# Fitting a minibinder to a thioredoxin surface

How does a small helical protein grip a surface that mixes oily side chains, exposed backbone and positive charge? Nonpolar groups gain from being covered, whereas polar groups need new partners when they give up water. The target posing this problem is thioredoxin from an unclassified Hydrogenobaculum.

Target sequence: MRYFRIFLTFLAFSIMVFADDTTSNVSNANPTIWHGLYIYYYNQAKELSKKEHKPVLLYFYGNDCTYCDLFDQYVLQKPDVVDFINKHFVFSSVNVDDSGGNKFIRKFRLFGTPAFAVVYPNGHFRVYQGYKTKEQFLYILSKLYK

Starting binder, 71 residues: MSMREKLRRLLEEGRYDELIREYIRWFEEMPEPEGNFYSPSKIIEVAKEEGLDSKEDIARILFEAFEAINQ

Folding the sequences together gives this model.
């Protein structure tokens, strides 16, 4: 189980490597493409959000997170969710258990994973915590992207 | 009286130690949550790293956690 989780975390870590949250030195890097979902570094996502007038959708996950695995599998990688996110948001993800993760836990006042924030170009944000079904997730996002 | 009303009342009345104890008991008795929620000790540890280490600060943060988990 631990080694299987580490393997999945390595795949998420690969996404995390391209989604560096702390530097603008990768602001022009190509996004990682995961099941058709374009995943940006957070600093890059914030720049694109201002340019394209779209909010950032920031997903928080962690190590040994069963409900994160379920969210990845049954929600984030579904084609209708992928298409909705790519169209209306700039998507980024953060493993909060990595060494830089505590900044996100504090800034967004996280109390667990999975969680997500919708961050607007003016810096306002809303945070949602705990597992959401695909239907719940799409409903929440449909109220927030405009 | 619901747990939310109990915790809110304790917070409003400045009964911070009681709120902290009630939150810990509630968290330990919480059935299968749909998420990996941080323990009270983890939440307090993160709060202290921000310089939020008074009983009032801790009580307020635990009440926020209660509301986030039960939203």
């Amino acid at each position: 189980m631990r080694y299987f989780r580490i393997f999945l975390t390595f795949l998420a870590f690969s996404i995390m490597v391209f989604a560096d949250d702390t530097t603008s030195n990768v602001s022009n890097a190509n996004p990682t493409i995961w099941h058709g979902l374009y995943i940006y570094y957070y600093n890059q996502a914030k720049e694109l959000s201002k340019k394209e007038h779209k909010p950032v959708l920031l997903y928080f996950y962690g190590n040994d997170c069963t409900y994160c695995d379920l969210f990845d599998q049954y929600v984030l990688q579904k084609p209708d969710v992928v298409d909705f996110i790519n169209k209306h948001f700039v998507f980024s993800s953060v493993n909060v258990d990595d060494s830089g993760g505590n900044k996100f836990i504090r800034k967004f006042r996280l109390f667990g994973t999975p969680a997500f924030a919708v961050v607007y170009p003016n810096g306002h944000f809303r945070v949602y915590q705990g597992y959401k079904t695909k239907e719940q997730f799409l409903y929440i996002l449909s109220k927030l992207y405009k | 009286m619901s747990m939310r009303e109990k915790l809110r009342r304790l917070l409003e009345e400045g009964r911070y130690d009681e709120l902290i104890r009630e939150y810990i008991r509630w968290f330990e008795e919480m059935p299968e949550p749909e998420g990996n929620f941080y323990s009270p000790s983890k939440i307090i540890e993160v709060a202290k790293e921000e310089g939020l280490d008074s009983k009032e600060d801790i009580a307020r943060i635990l009440f926020e956690a209660f509301e986030a988990i039960n939203q």

All structures here are predictions, and each binding outcome is computed from the modelled interface rather than measured. Edits are always made to the binder, and each design is built on and compared with the best one so far, called the template.

## Design 1

Problem: What follows from phenylalanine in place of Tyr38 and lysine in place of Gln71, both in loops?

Solution: The pair is predicted to boost binding and enters the template. Phe38 keeps tyrosine's packing against target Ile105, Leu110, Phe111 and Gly112 and its backbone hydrogen bond to Phe111, while adding target Val96 and Thr113. Shedding the hydroxyl plausibly suits this largely nonpolar patch. Binder Lys42 and Glu49 also gain hydrogen bonds to target Asn102. Lys71 makes no lasting contact, though its contribution cannot be separated.

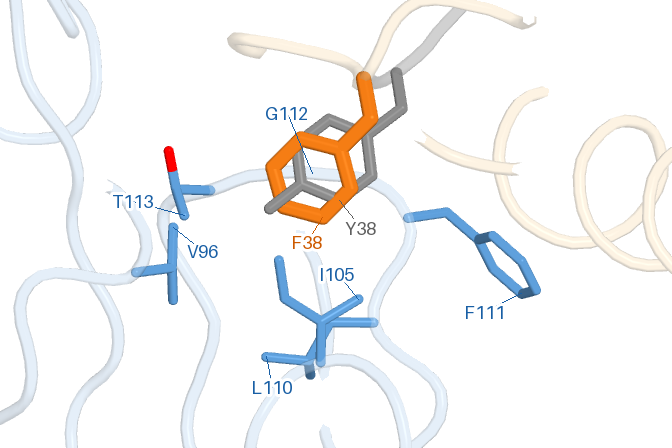
Phenylalanine (orange) in place of Tyr38 (gray), with target residues including Val96, Ile105 and Phe111 in blue. Each close-up shows one of several predicted models, with close polar atoms joined by dashes; only those that persist from model to model count as bonds in the text.

## Design 2

Problem: How does tryptophan in place of Lys42, on helix 3, fare?

Solution: It scores far below the template. Lysine's hydrogen bond to target Asn102 disappears, as does the one from binder Glu49, and the indole only grazes target Asn102 and Ile105. A flexible polar side chain seems better suited here.

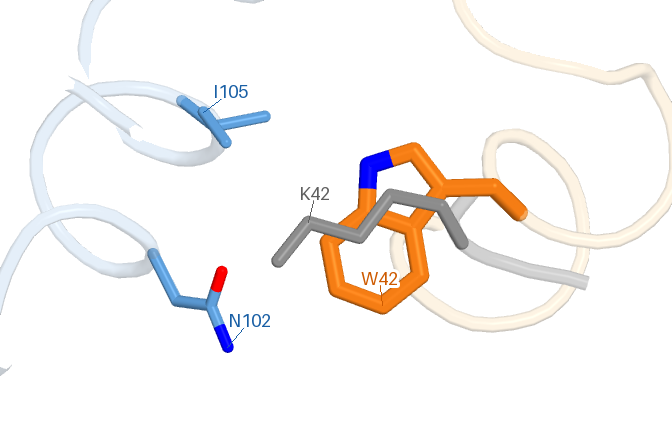
Tryptophan in place of Lys42, with target Asn102 and Ile105.

## Design 3

Problem: Helix 3 receives arginine in place of Val46. What happens?

Solution: The edit is predicted to diminish binding. Valine rests against target Asn102, Ile105 and Arg106, but arginine retains only Ile105, perhaps because the like charge of Arg106 repels it. Binder Phe38 also loses target Val96 and Thr113, and contacts gained elsewhere do not compensate.

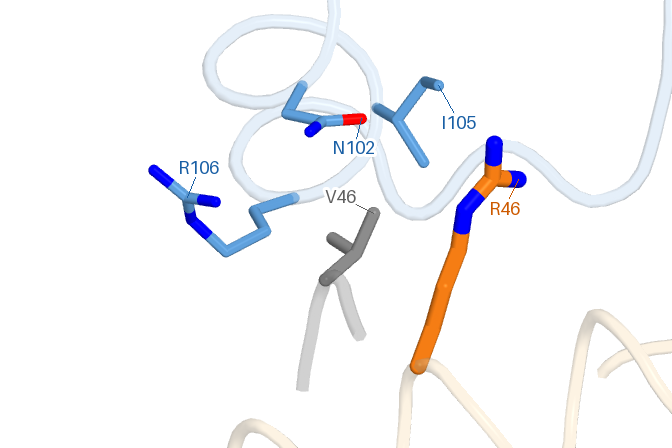
Arginine in place of Val46, with target Asn102, Ile105 and Arg106.

## Design 4

Problem: Consider isoleucine in place of loop residue Phe37, methionine in place of Lys42 and, on helix 4, arginine in place of Glu64. What results?

Solution: This design scores far below the template. It cannot be placed reliably on the target, so its contacts are unknown. Methionine cannot reproduce lysine's hydrogen bond to target Asn102, and arginine reverses the charge that paired with target Arg109. Either could matter, but no edit is isolated.

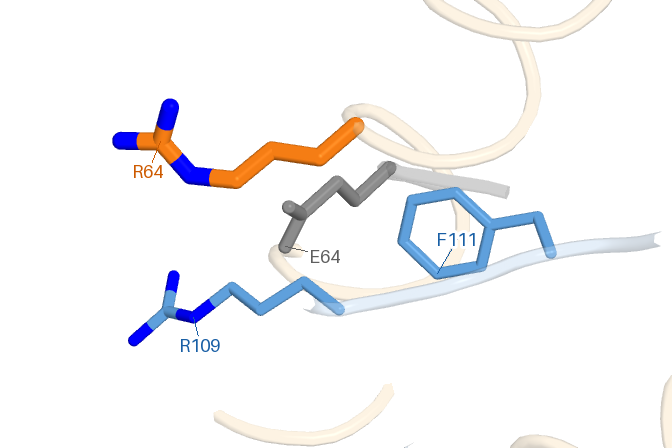
Arginine in place of Glu64, with target Arg109 and Phe111.

## Design 5

Problem: One loop takes alanine in place of Glu34 and methionine in place of both Phe37 and Phe38. How does it compare?

Solution: Together these are predicted to diminish binding greatly. Ala34 gives up glutamate's contact with target Tyr67, while position 37 remains marginal. Met38 keeps the backbone hydrogen bond but misses target Val96 and Thr113, suggesting that a flexible chain fills this patch less well than a ring, although the edits' effects are entangled.

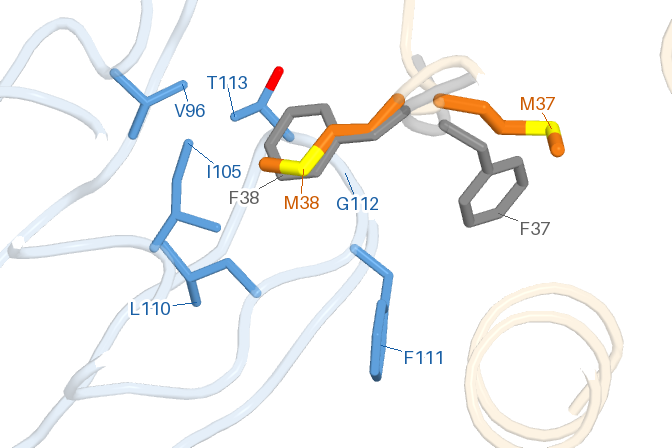
Methionine in place of Phe38 and Phe37, with target Val96, Ile105 and Leu110 through Thr113.

## Design 6

Problem: What comes of tryptophan in place of Glu34, alanine in place of loop residue Leu52 and aspartate in place of Glu64?

Solution: The combination scores far below the template. Asp64 preserves the salt bridge to target Arg109 but loses packing against it and target Phe111, so length may matter alongside charge. Trp34 trades contact with target Tyr67 for a backbone hydrogen bond to target Tyr131. Position 52 has no stable target contact either way, so any effect there is probably indirect.

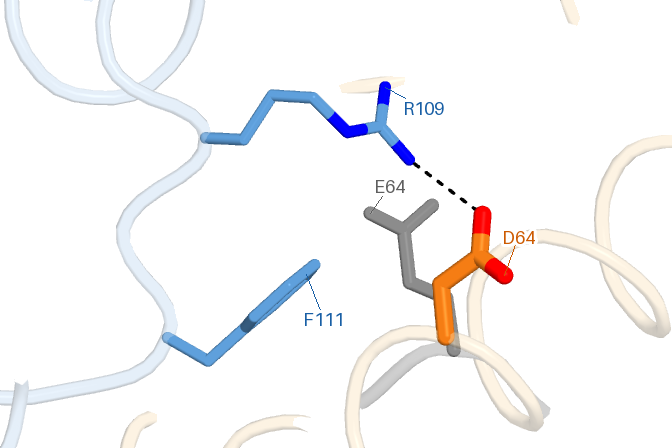
Aspartate in place of Glu64, with target Arg109 and Phe111.

## Design 7

Problem: Take glutamate in place of loop residue Pro33, with proline in place of Glu64 and serine in place of Ala65 on helix 4. What is expected?

Solution: The edits are predicted to diminish binding sharply. Pro64 loses the salt bridge to target Arg109, and binder positions 43, 64 and 65 all cease to pack against target Phe111. Proline may also distort the helix, since it lacks a backbone amide hydrogen. Glu33 loses only a glancing contact with target Tyr67.

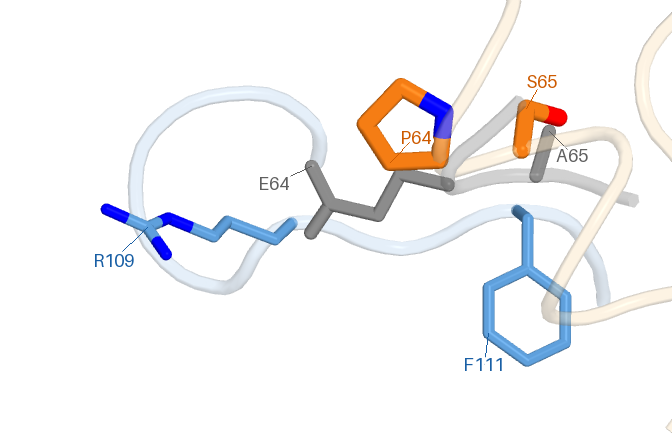
Proline in place of Glu64 and serine in place of Ala65, with target Arg109 and Phe111.

## Design 8

Problem: What does tryptophan in place of Phe37 do on its own?

Solution: It scores above the template and is carried forward. Phenylalanine merely brushes target Phe111 and Gly112, whereas tryptophan lies against both and reaches target Gln129 and Gly130. The larger ring apparently spans the two stretches of chain. Binder Asn36 also gains a hydrogen bond to the backbone of target Tyr67.

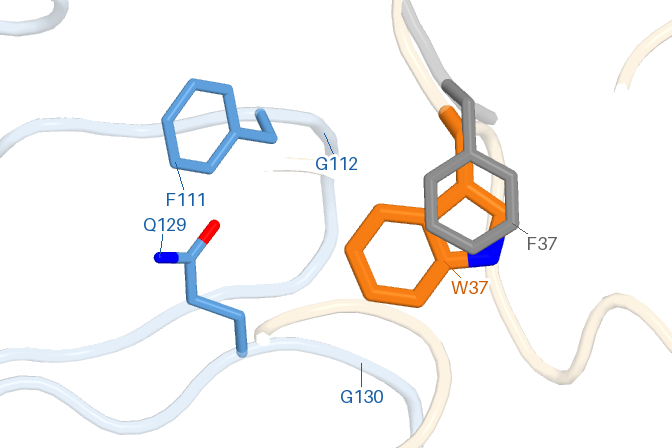
Tryptophan in place of Phe37, with target Phe111, Gly112, Gln129 and Gly130.

## Design 9

Problem: The loop takes histidine in place of Gly35 and tyrosine in place of Asn36, and helix 4 takes serine in place of Ala68. What follows?

Solution: The design scores far below the template. Tyr36 keeps the backbone hydrogen bond to target Thr113 but loses asparagine's bonds to the backbone of target Thr66 and Tyr67. Binder Trp37 loses target Gly112 and Gly130. New contacts, including His35 against target Thr66 and a hydrogen bond from Ser68 to target Gln129, do not make up the difference. Added bulk may unsettle the loop.

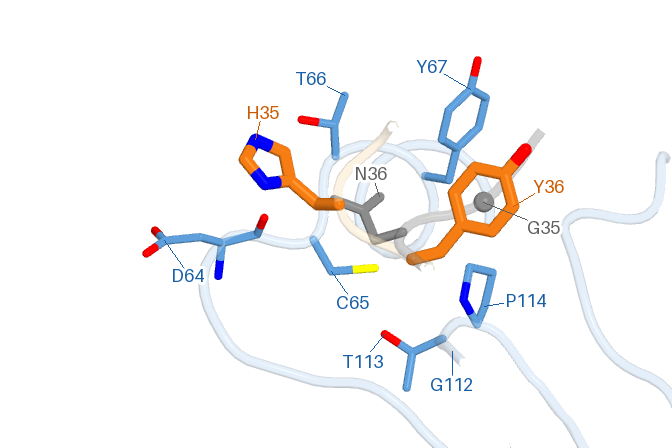
Tyrosine in place of Asn36 and histidine in place of Gly35, with target Asp64 through Tyr67 and Gly112 through Pro114.

## Design 10

Problem: How do alanine in place of Asn36 and glutamine in place of Lys71 fare?

Solution: They are predicted to diminish binding. Ala36 retains the backbone bond to target Thr113, but leaves target Cys65 and has no side-chain amide to bond with target Thr66 and Tyr67. That loss probably outweighs the hydrogen bond Gln71 gains to the backbone of target Gln129.

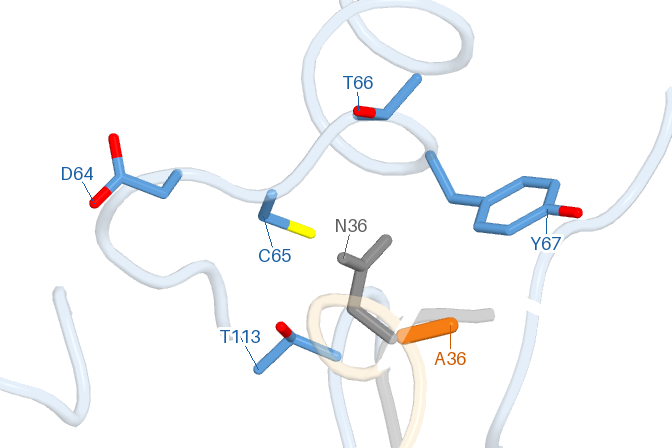
Alanine in place of Asn36, with target Asp64 through Tyr67 and Thr113.

## Design 11

Problem: What results from methionine in place of Glu34, phenylalanine in place of Gly35 and, on helix 3, lysine in place of Glu50?

Solution: The result scores far below the template. Phe35 packs widely, including against target Gly112, Pro114 and Gly130, where glycine hardly engaged the target. However, position 34 loses its backbone bond to target Tyr131, binder Asn36 switches backbone partners, and binder Trp37 leaves Gly112. The new ring may displace its neighbours. Lys50 still meets target Arg106, now with a like charge.

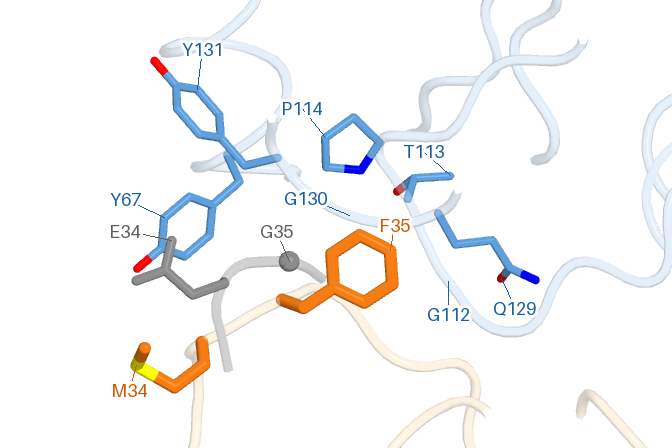
Phenylalanine in place of Gly35 and methionine in place of Glu34, with target residues including Tyr67, Gly112, Pro114 and Tyr131.

## Design 12

Problem: What is the effect of arginine in place of Phe38?

Solution: This single edit is predicted to diminish binding greatly. The backbone bond and packing with target Phe111 survive, but contacts with target Val96, Ile105, Leu110 and Gly112 vanish. A charged group is costly to bury, which likely explains its poor fit among these nonpolar residues.

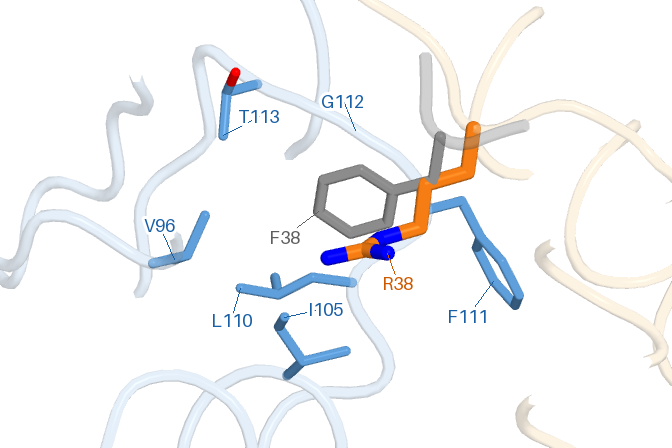
Arginine in place of Phe38, with target Val96, Ile105 and Leu110 through Thr113.

## Design 13

Problem: Helix 2 takes glutamate in place of Asp17, and the loop takes lysine in place of both Glu32 and Glu34. What happens?

Solution: The design scores above the template and replaces it. Lys34 keeps the backbone bond to target Tyr131 and adds packing against that residue and target Tyr67, plausibly by laying its methylene chain along the rings. Binder Asn36 loses its bond to target Thr66. Positions 17 and 32 have no persistent target contact, so Lys34 is the likeliest contributor, though it is not tested alone.

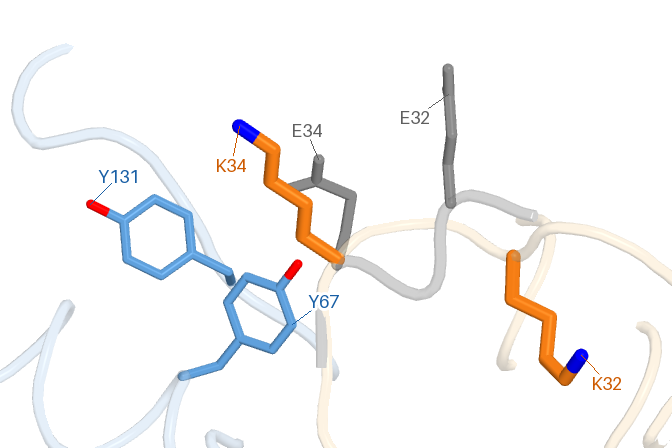
Lysine in place of Glu34 and Glu32, with target Tyr67 and Tyr131.

## Design 14

Problem: How does the binder respond to valine in place of Lys34, tyrosine in place of Trp37 and glutamine in place of Ala68?

Solution: It scores far below the template. Val34 loses the packing against both target tyrosines and the backbone bond to Tyr131. Tyr37 only skims target Phe111 and Gly112, as phenylalanine did, while Gln68 maintains contact with Phe111. Shorter reach at both loop positions is a reasonable explanation.

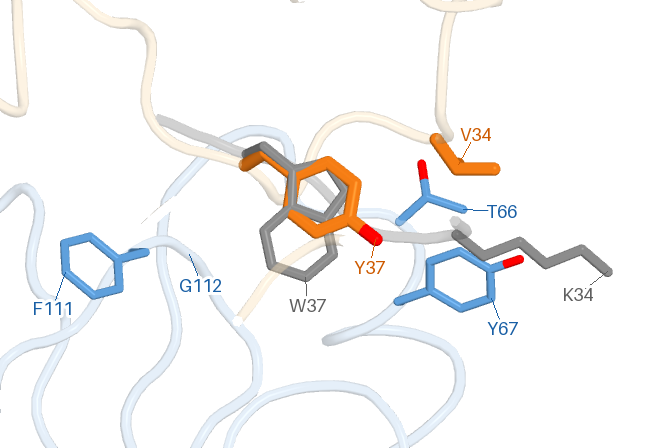
Valine in place of Lys34 and tyrosine in place of Trp37, with the old binder overlaid on the new pose beside target Thr66, Tyr67, Phe111 and Gly112.

## Design 15

Problem: What about glutamine in place of Trp37 with isoleucine in place of Ala68?

Solution: The pair is predicted to diminish binding substantially. Gln37 gives up the indole's packing against target Gly112, Gln129 and Gly130, and binder Lys34 stops packing against target Tyr131. Ile68 holds target Phe111 and adds Gln129, but extra contact from the helix apparently cannot replace what the loop loses.

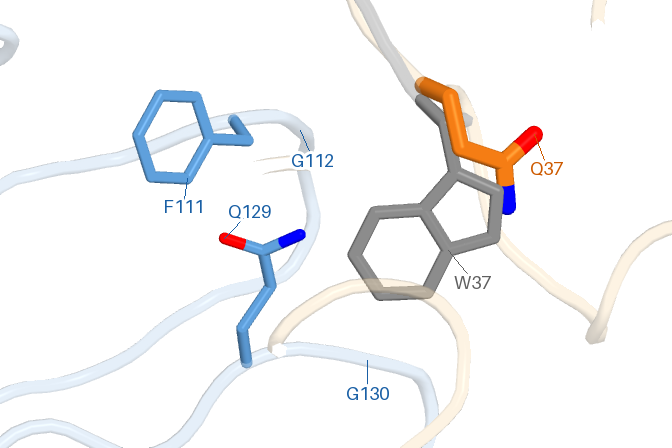
Glutamine in place of Trp37, with target Phe111, Gly112, Gln129 and Gly130.

## Design 16

Problem: Where does isoleucine in place of Lys42 leave the design?

Solution: It scores below the template. Isoleucine's side chain cannot hydrogen-bond to target Asn102 and finds no other regular partner, while binder Glu49 loses its packing against Asn102. As with tryptophan, the loss of lysine's long reach and polar tip seems to matter.

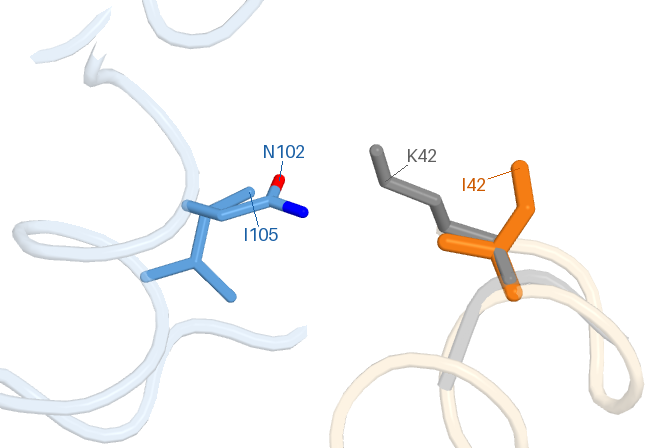
Isoleucine in place of Lys42, with target Asn102 and Ile105.

## Design 17

Problem: Combine arginine in place of Lys34, leucine in place of Phe38 and phenylalanine in place of Val46. What is the outcome?

Solution: These edits are predicted to diminish binding. Arg34 reproduces lysine's contacts, which points to the other two. Leu38 holds only target Phe111 out of the ring's broad patch, and Phe46 exchanges target Arg106 for Asn102, which loses its hydrogen bonds from binder Lys42 and Glu49. Shape probably matters as well as hydrophobicity.

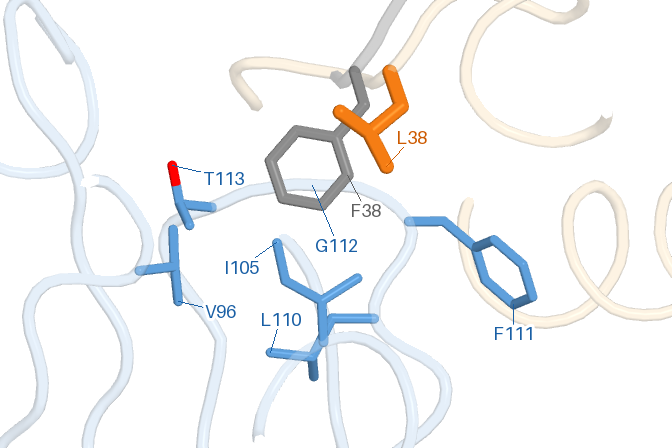
Leucine in place of Phe38, with target Val96, Ile105 and Leu110 through Thr113.

## Design 18

Problem: What follows from tryptophan in place of Glu49, on helix 3, and phenylalanine in place of Ala68?

Solution: The design scores far below the template. Trp49 finds no stable contact, forfeiting glutamate's hydrogen bond to target Asn102 and salt bridge to target Arg106. Phe68 touches target Phe111 as alanine did. The missing polar pairs are the more evident cause, though bulk at position 68 may contribute.

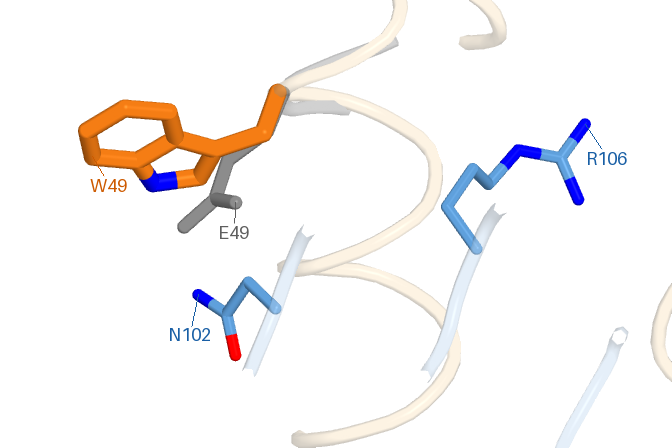
Tryptophan in place of Glu49, with target Asn102 and Arg106.

## What this target wants from a binder

Design 13 is the best overall, scoring far above the start with a confidently predicted interface. It carries Glu17, Lys32, Lys34, Trp37, Phe38 and Lys71.

Final sequence: MSMREKLRRLLEEGRYEELIREYIRWFEEMPKPKGNWFSPSKIIEVAKEEGLDSKEDIARILFEAFEAINK

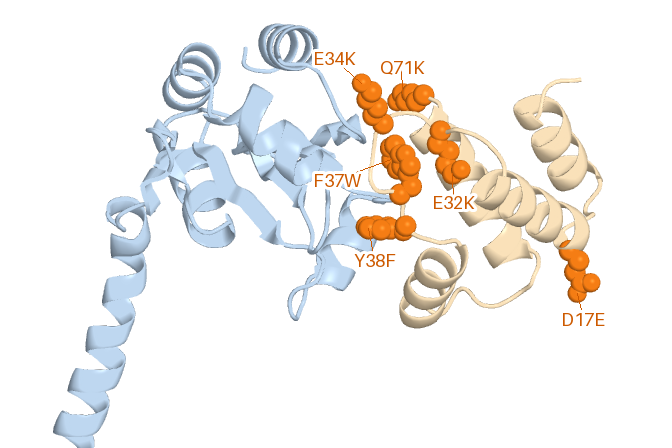
The final complex, with the target pale blue, the binder pale orange and side chains that differ from the start as orange spheres.

The predictions favor a binder loop that pairs its backbone with target Phe111, Thr113 and Tyr131. Within it, the clearest preferences are phenylalanine at 38 for the nonpolar patch and tryptophan at 37 to reach target Gln129 and Gly130. Combined edits also suggest a long, positive side chain at 34, glycine at 35 and asparagine at 36.

On the binder's helices, they favor Lys42 and Glu49 as polar partners for target Asn102, with Glu49 and compact Val46 meeting target Arg106. Binder Glu64 pairs with target Arg109 and joins binder Ile43, Ile61, Ala65 and Ala68 around target Phe111. The predictions argue against arginine at 38 or 46, bulk at 35 and 36, smaller side chains at 37, nonpolar replacements at 42 or 49, and a shorter side chain, reversed charge or proline at 64, although several of these warnings rest on edits made together.